# Nanobody edits against a DUF2958 domain-containing protein

A phenylalanine on a beta strand stands out at this site on a bacterial DUF2958 domain-containing protein, where hydrophobic side chains mix with acidic ones. The structures here are all modelled, so read every effect on binding as a prediction, not a measurement.

Target: MDEIAQTPMPLLTSNQREQLLANGRQPGRDHVPVVKFFNPVGIGTWLATELDADNDTCFGLADLGFPEIGSFSLEELASLSLPFGMHIERDILFTAVYPLSAYAEAAHEAGSITTAIRILSNAARLGARRGPDAFPPLAETRNPIGTHRANAPPSSASSA

Starting nanobody: AVQLQASGGGFVQPGGSLRLSCAASGFTVRDADMNWFRQAPGKEREFVSEIIAGRGYTYYADSVKGRFTISRDNSKNTVYLQMNSLRAEDTATYYCAKKGRISALTGGTYYWGQGTQVTVSS

In silico complex, binder last:
Amino acid sequence: MDEIAQTPMPLLTSNQREQLLANGRQPGRDHVPVVKFFNPVGIGTWLATELDADNDTCFGLADLGFPEIGSFSLEELASLSLPFGMHIERDILFTAVYPLSAYAEAAHEAGSITTAIRILSNAARLGARRGPDAFPPLAETRNPIGTHRANAPPSSASSA
Amino acid sequence: AVQLQASGGGFVQPGGSLRLSCAASGFTVRDADMNWFRQAPGKEREFVSEIIAGRGYTYYADSVKGRFTISRDNSKNTVYLQMNSLRAEDTATYYCAKKGRISALTGGTYYWGQGTQVTVSS
């Protein structure tokens, strides 16, 4: 059956997992985000476009204080215990219509993924395709580790 | 252990070119998000460029876009930064870095190489 690799995970439906895995087999494409996760009691928003064959490594756009493109762990997200017994949740109302690069650019301009989603949703609702058809790859002027992080030291000496 | 060895810095006149190299060991560069950062004296370290694991998406700071190109050679496990049309403001110590996973627990980590000095002087 084509329901291969379905795992009972609280964060993904089987359709989302299949799409993420299919996207992960096409690296180098500017995929449309498949799923959004969020921290219901604090900072944390993730848009995922790809899932590796390990069924754990996602690729997408994450905002833990600053938006950045990169990899993150589904297992880590599923394992987080938040205050009041809360957990990272999947946003069941999220629908993406632009490629990841558009969300990343909007997020860097706005300083948050949440604001970027609102901006791009408004553009889509008005019938305008806010396509990043000519958008460069993610703007990088303030995506450095030195300006984003929860606790990593930004100016640590070179490691030997 | 993760090790990163940056090289290729030097003196160059404005408008000149340099190619920086970052030889990696302890991991495969194709499987990692690799970055270049730079830090001028008295300034905060700033992002320069990034090449994403597997997919090869590339990103650039606005100040270098169109002049710098990041690339990698997976057979040599090496990342490069081709710097063209260099300007005095590009003078800095350049650092190669491996980005770890983005983590809600730790906020993410970088593994830093030693820097290589680039000096652009008229």

Numbering is sequential along each chain, with no antibody scheme. Initially, the binder's CDR2 meets target Phe59 and Ile69, while CDR3 runs along the target's Glu68 to Ser73 strand and reaches its helical Glu76. Each design edits the best design so far, and only improvements carry forward.

## Ile52 to Phe

Ile52 to Phe: predicted binding holds steady versus the start. In CDR2, isoleucine lies against target Phe59 and Ile69, whereas phenylalanine meets only Ile69 in a shifted pose. The ring seems tolerated but adds nothing.

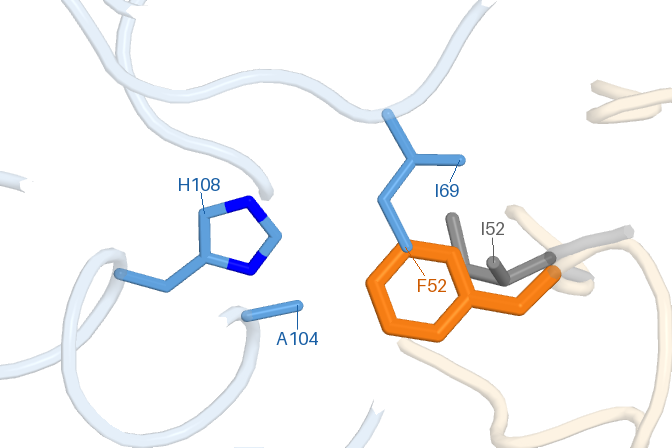
Ile52 to Phe near target Ile69, with the old side chain overlaid in gray, the new one in orange and target residues in blue. Throughout, dashed lines are the polar contacts of just the one model drawn; the text follows the consensus of the predictions, so the two can differ.

## Tyr57 to Trp

Here Tyr57 to Trp raises predicted binding greatly and carries forward. The CDR2 tyrosine rests on target Phe59; tryptophan keeps that contact and reaches target Asp30. As the pose adjusts, binder Arg101 also settles against target Thr57. The larger ring probably covers this strand and loop surface more fully.

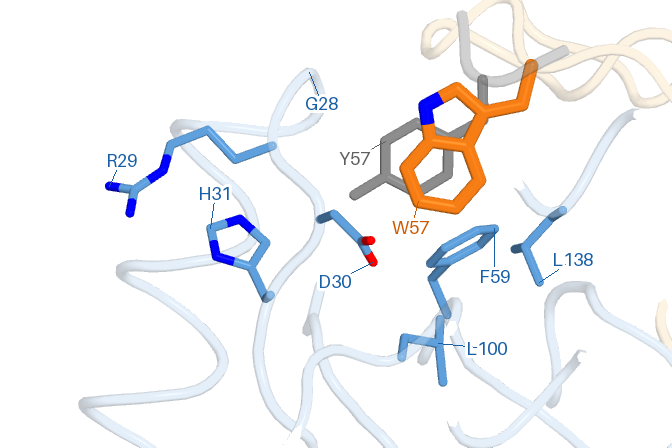
Tyr57 to Trp with target Asp30, His31 and Phe59.

## Arg101 to Leu

The predicted effect of Arg101 to Leu is unfavorable. This CDR3 arginine forms a salt bridge with target Asp56 and a hydrogen bond with target Thr57. Leucine instead lies along target Ala62 and Glu68 to Phe72 in an altered pose. Its new packing and backbone hydrogen bonds apparently cannot replace arginine's polar pairings.

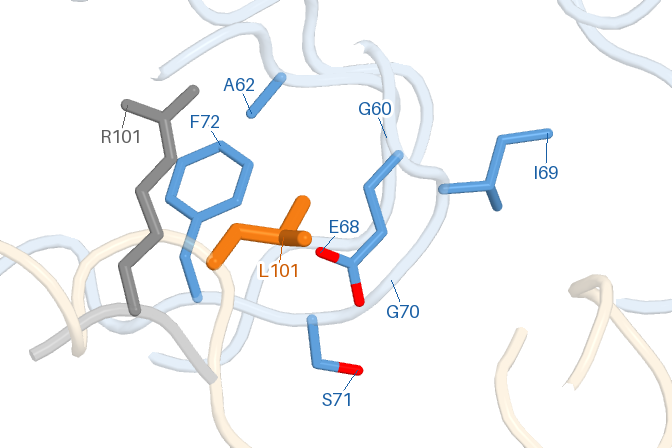
Arg101 to Leu, overlaid, with target Ala62 and Glu68 to Phe72.

## Ile102 to Arg

Ile102 to Arg: predicted binding deteriorates sharply versus the best design so far. The CDR3 isoleucine nestles among target Ala62, Leu64, Glu68 and Gly70, pairing backbone to backbone with target Ser71. Arginine trades all this for a salt bridge to Glu68, suggesting that fit matters more here than charge.

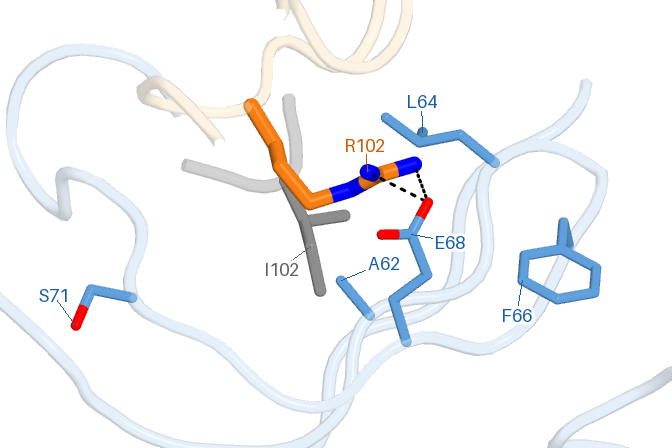
Ile102 to Arg, overlaid, with target Ala62, Leu64, Glu68 and Ser71.

## Lys99 to Asp

Here Lys99 to Asp lowers predicted binding severely. The CDR3 lysine pairs with target Glu68 and hydrogen bonds to the backbone of target Ile69. Aspartate is shorter and would plausibly repel Glu68, but this complex is modelled too uncertainly to read its contacts.

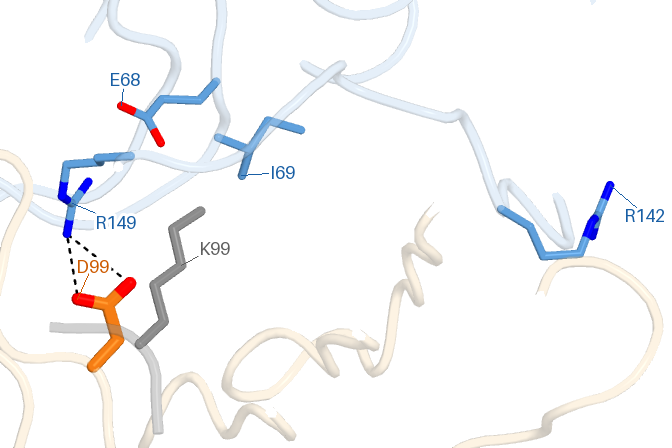
Lys99 to Asp with target Glu68, Ile69, Arg142 and Arg149.

## Arg55 to Ser

Arg55 to Ser is computed to be unfavorable for binding. The CDR2 arginine lies against target Pro27 and Phe59 and forms a salt bridge with target Glu50. Serine retains only Pro27, and several CDR3 contacts slip as the pose moves. Both reach and charge probably matter.

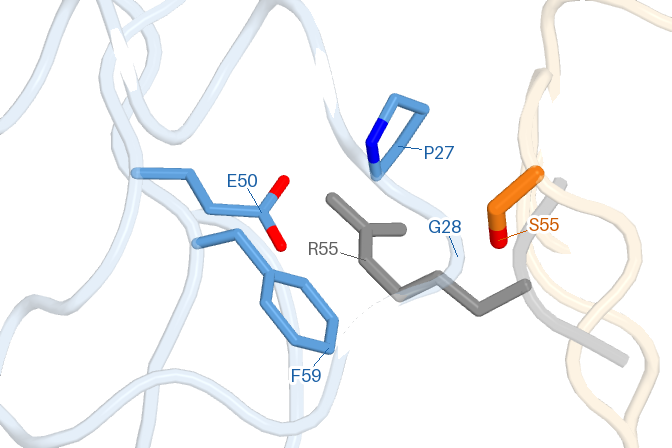
Arg55 to Ser with target Pro27, Glu50 and Phe59.

## Tyr59 to Trp

Tyr59 to Trp: modelled binding stays level with the best design so far. The binder's CDR2 tyrosine leans on target Arg142, while tryptophan meets target Ala104 and His108 in a shifted pose. This looks like an even exchange.

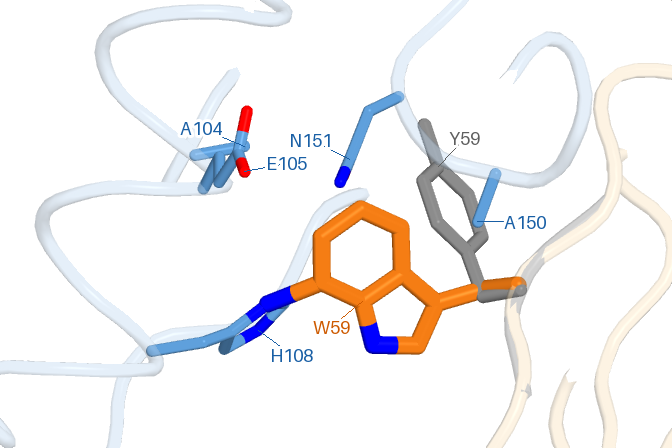
Tyr59 to Trp, overlaid, with target Ala104, Glu105 and His108.

## Thr58 to Ile

Here Thr58 to Ile keeps predicted binding steady. This CDR2 threonine has no consistent partner, and isoleucine only grazes target Asn143. Binder Trp57 picks up target Leu100 without evident benefit. Position 58 seems too peripheral for added hydrophobicity to pay.

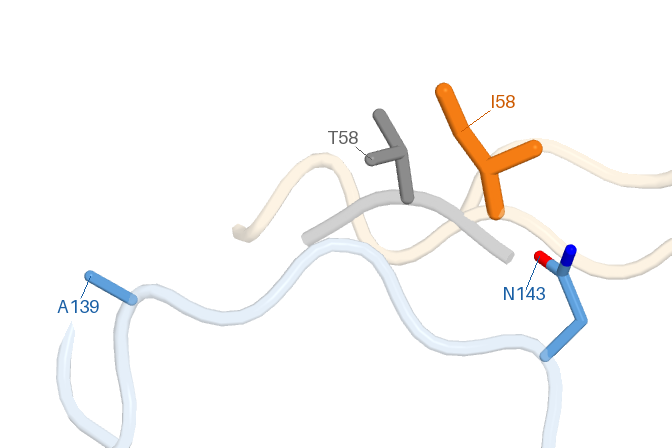
Thr58 to Ile with target Ala139 and Asn143.

## Gly108 to Pro

The predicted effect of Gly108 to Pro is favorable, so it carries forward with Trp57. The CDR3 glycine makes no lasting contact, whereas proline presses against target Glu68. The gain comes although binder Ile102 loses target Leu64 and binder Leu105 loses target Glu76. Besides adding packing, proline may stiffen the loop in a useful shape.

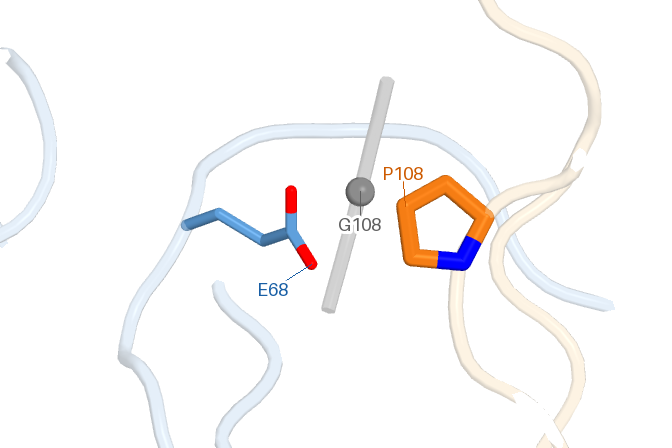
Gly108 to Pro with target Glu68.

## Trp57 to Gly

Trp57 to Gly: predicted binding falls far below that of the best design so far. Tryptophan spans target Asp30 and Phe59, and glycine holds neither. With glycine, tyrosine and tryptophan all tried, the likely lesson is that this position rewards broad aromatic surface.

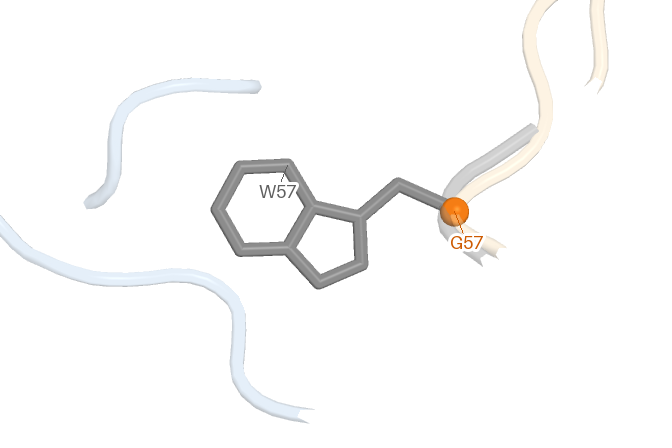
Trp57 to Gly, overlaid, with no target residue near enough to draw.

## Ser103 to Arg

Here Ser103 to Arg leaves computed binding about the same. A CDR3 hydrogen bond to target Glu76 becomes a salt bridge, and binder Ala104 gains target Leu80. The cost of ordering and desolvating arginine may cancel the added attraction.

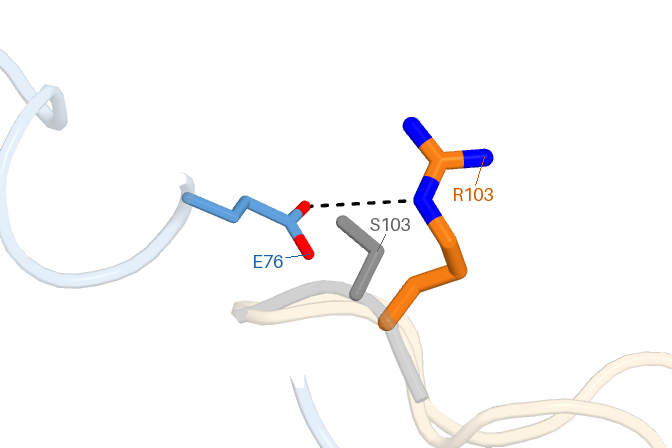
Ser103 to Arg with target Glu76.

## Gly107 to Ala

Gly107 to Ala is strongly unfavorable for predicted binding. The CDR3 glycine only brushes target Leu64, and alanine finds no stable partner in the shifted pose. Contacts do not explain so large a loss; the loop may need a backbone conformation that glycine adopts more easily.

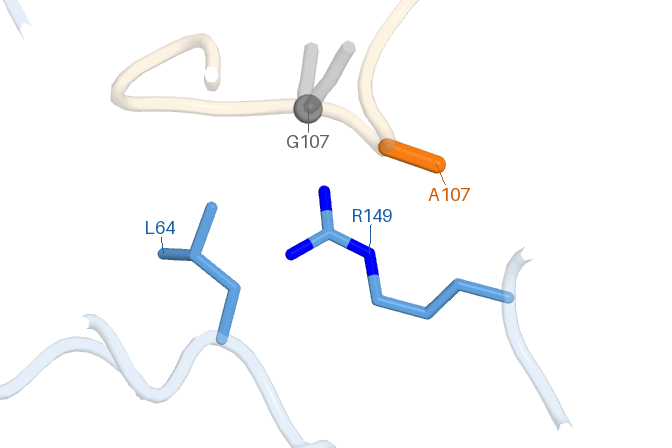
Gly107 to Ala with target Leu64 and Arg149.

## Ile52 to Tyr

Ile52 to Tyr: modelled binding deteriorates versus the best design so far. Tyrosine keeps target Ile69 but loses target Phe59, and binder Tyr59 comes off Ile69. Phenylalanine also lost Phe59, without penalty, so the hydroxyl or the changed background, now carrying Trp57 and Pro108, may be responsible.

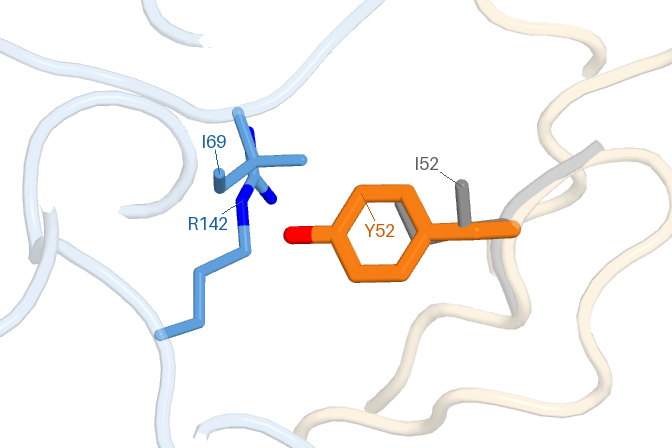
Ile52 to Tyr, overlaid, with target Ile69 and Arg142.

## Ala104 to Asp

Here Ala104 to Asp lowers predicted binding. The binder's CDR3 alanine sits against target Trp46 and Glu76, with a backbone hydrogen bond to the latter. Aspartate keeps only that bond, though binder Leu105 now reaches Trp46. A carboxylate probably sits poorly between an aromatic ring and another acid.

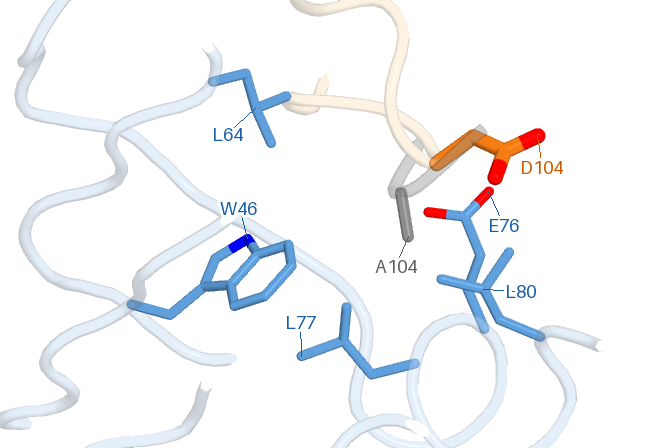
Ala104 to Asp with target Trp46, Glu76, Leu77 and Leu80.

## Ala104 to Val

The computed effect of Ala104 to Val is neutral. Valine preserves alanine's contacts with target Trp46 and Glu76 and adds target Leu77. Given the aspartate result, the position appears to prefer small nonpolar residues without rewarding the extra bulk.

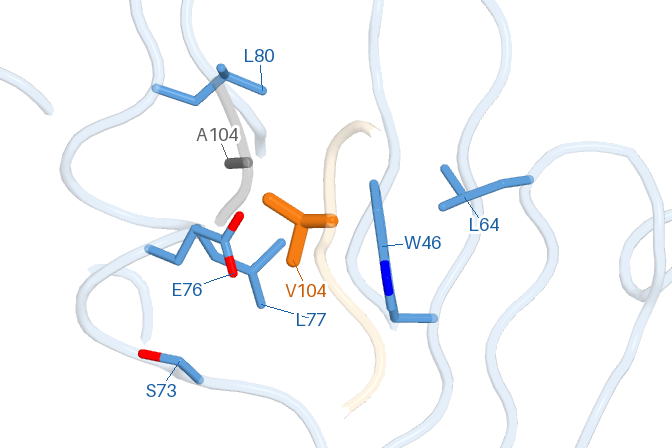
Ala104 to Val with target Trp46, Glu76, Leu77 and Leu80.

## Ile102 to Tyr

Ile102 to Tyr: predicted binding weakens versus the best design so far. Tyrosine retains target Ala62, Glu68 and the Ser71 backbone pairing, but loses target Gly70. It also touches target Leu64 and hydrogen bonds to its backbone. Even so, compact isoleucine seems to fit these strands better than either longer replacement.

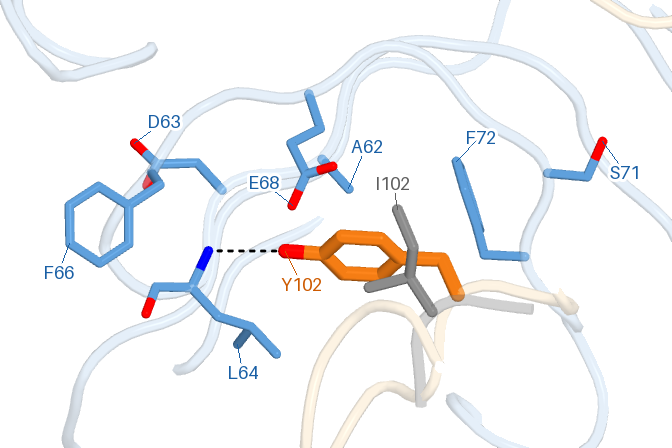
Ile102 to Tyr with target Ala62, Leu64, Glu68 and Ser71.

## Asp33 to Phe

Here Asp33 to Phe raises predicted binding and carries forward. The CDR1 aspartate merely skims target Gly70 and Ser71, while phenylalanine covers target Phe59, Ile69 and Gly70. In the adjusted pose, binder Arg55 gains a hydrogen bond to the backbone of target Pro27. A ring likely suits this hydrophobic patch, and removing a negative charge near an acidic surface may also help.

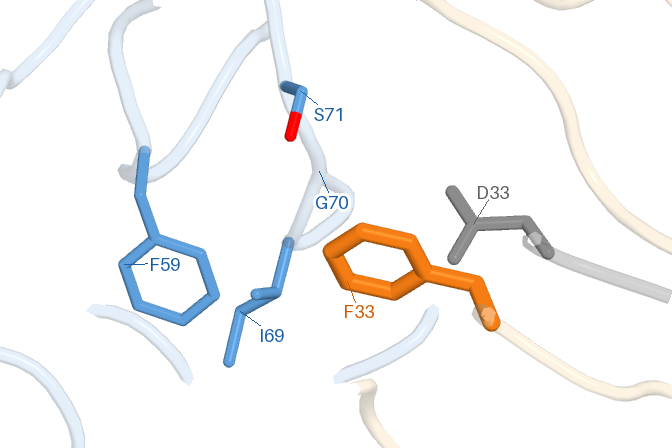
Asp33 to Phe with target Phe59, Ile69, Gly70 and Ser71.

## Tyr59 to Asn

Tyr59 to Asn is neutral for predicted binding. The binder's tyrosine now contacts target Ile69, Arg142 and Pro144, while asparagine hardly reaches target His108. Binder Trp57 regains contact with target Phe59, perhaps compensating. Since tryptophan is also neutral here, the position appears permissive.

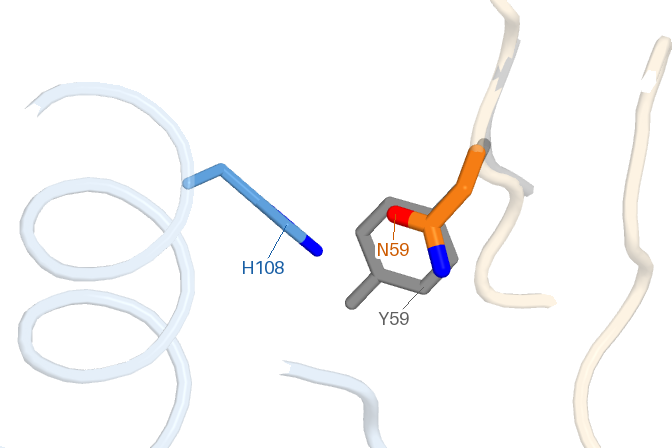
Tyr59 to Asn with target His108.

## The best design overall

The top design combines Tyr57 to Trp, Gly108 to Pro and Asp33 to Phe. It is predicted to bind far better than the start, with a confidently modelled interface.

Final sequence: AVQLQASGGGFVQPGGSLRLSCAASGFTVRDAFMNWFRQAPGKEREFVSEIIAGRGWTYYADSVKGRFTISRDNSKNTVYLQMNSLRAEDTATYYCAKKGRISALTGPTYYWGQGTQVTVSS

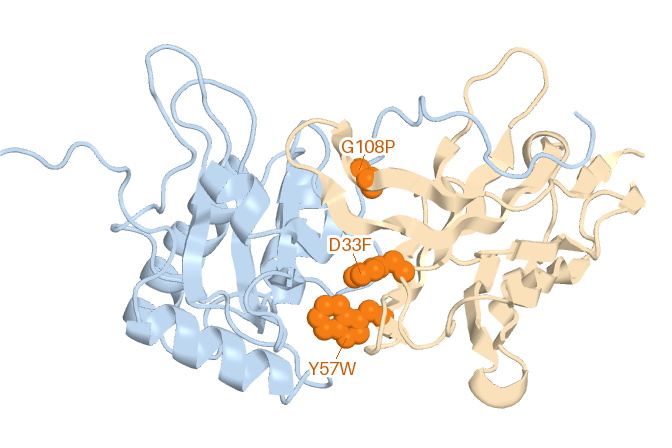
The final complex, with the target pale blue, the binder pale orange and side chains that differ from the start as orange spheres.

## What this target wants

The predictions favor hydrophobic cover over target Phe59 and Ile69, supplied by aromatic rings at binder positions 33 and 57 and isoleucine at 52. Around that patch they favor long, positive side chains: binder Arg55, Lys99 and Arg101 pair with target Glu50, Glu68 and Asp56, respectively.

In CDR3, the models prefer a compact hydrophobic Ile102 paired with the target strand, a hydrogen bond donor at 103, a small nonpolar residue at 104, glycine at 107 and proline at 108. Binder positions 58 and 59 tolerate the edits tried.

The predictions argue against acids at binder positions 99 and 104, arginine or tyrosine at 102, tyrosine at 52, and even a methyl group at 107. They also disfavor removing the ring at 57 or giving up the salt bridges at 55 and 101.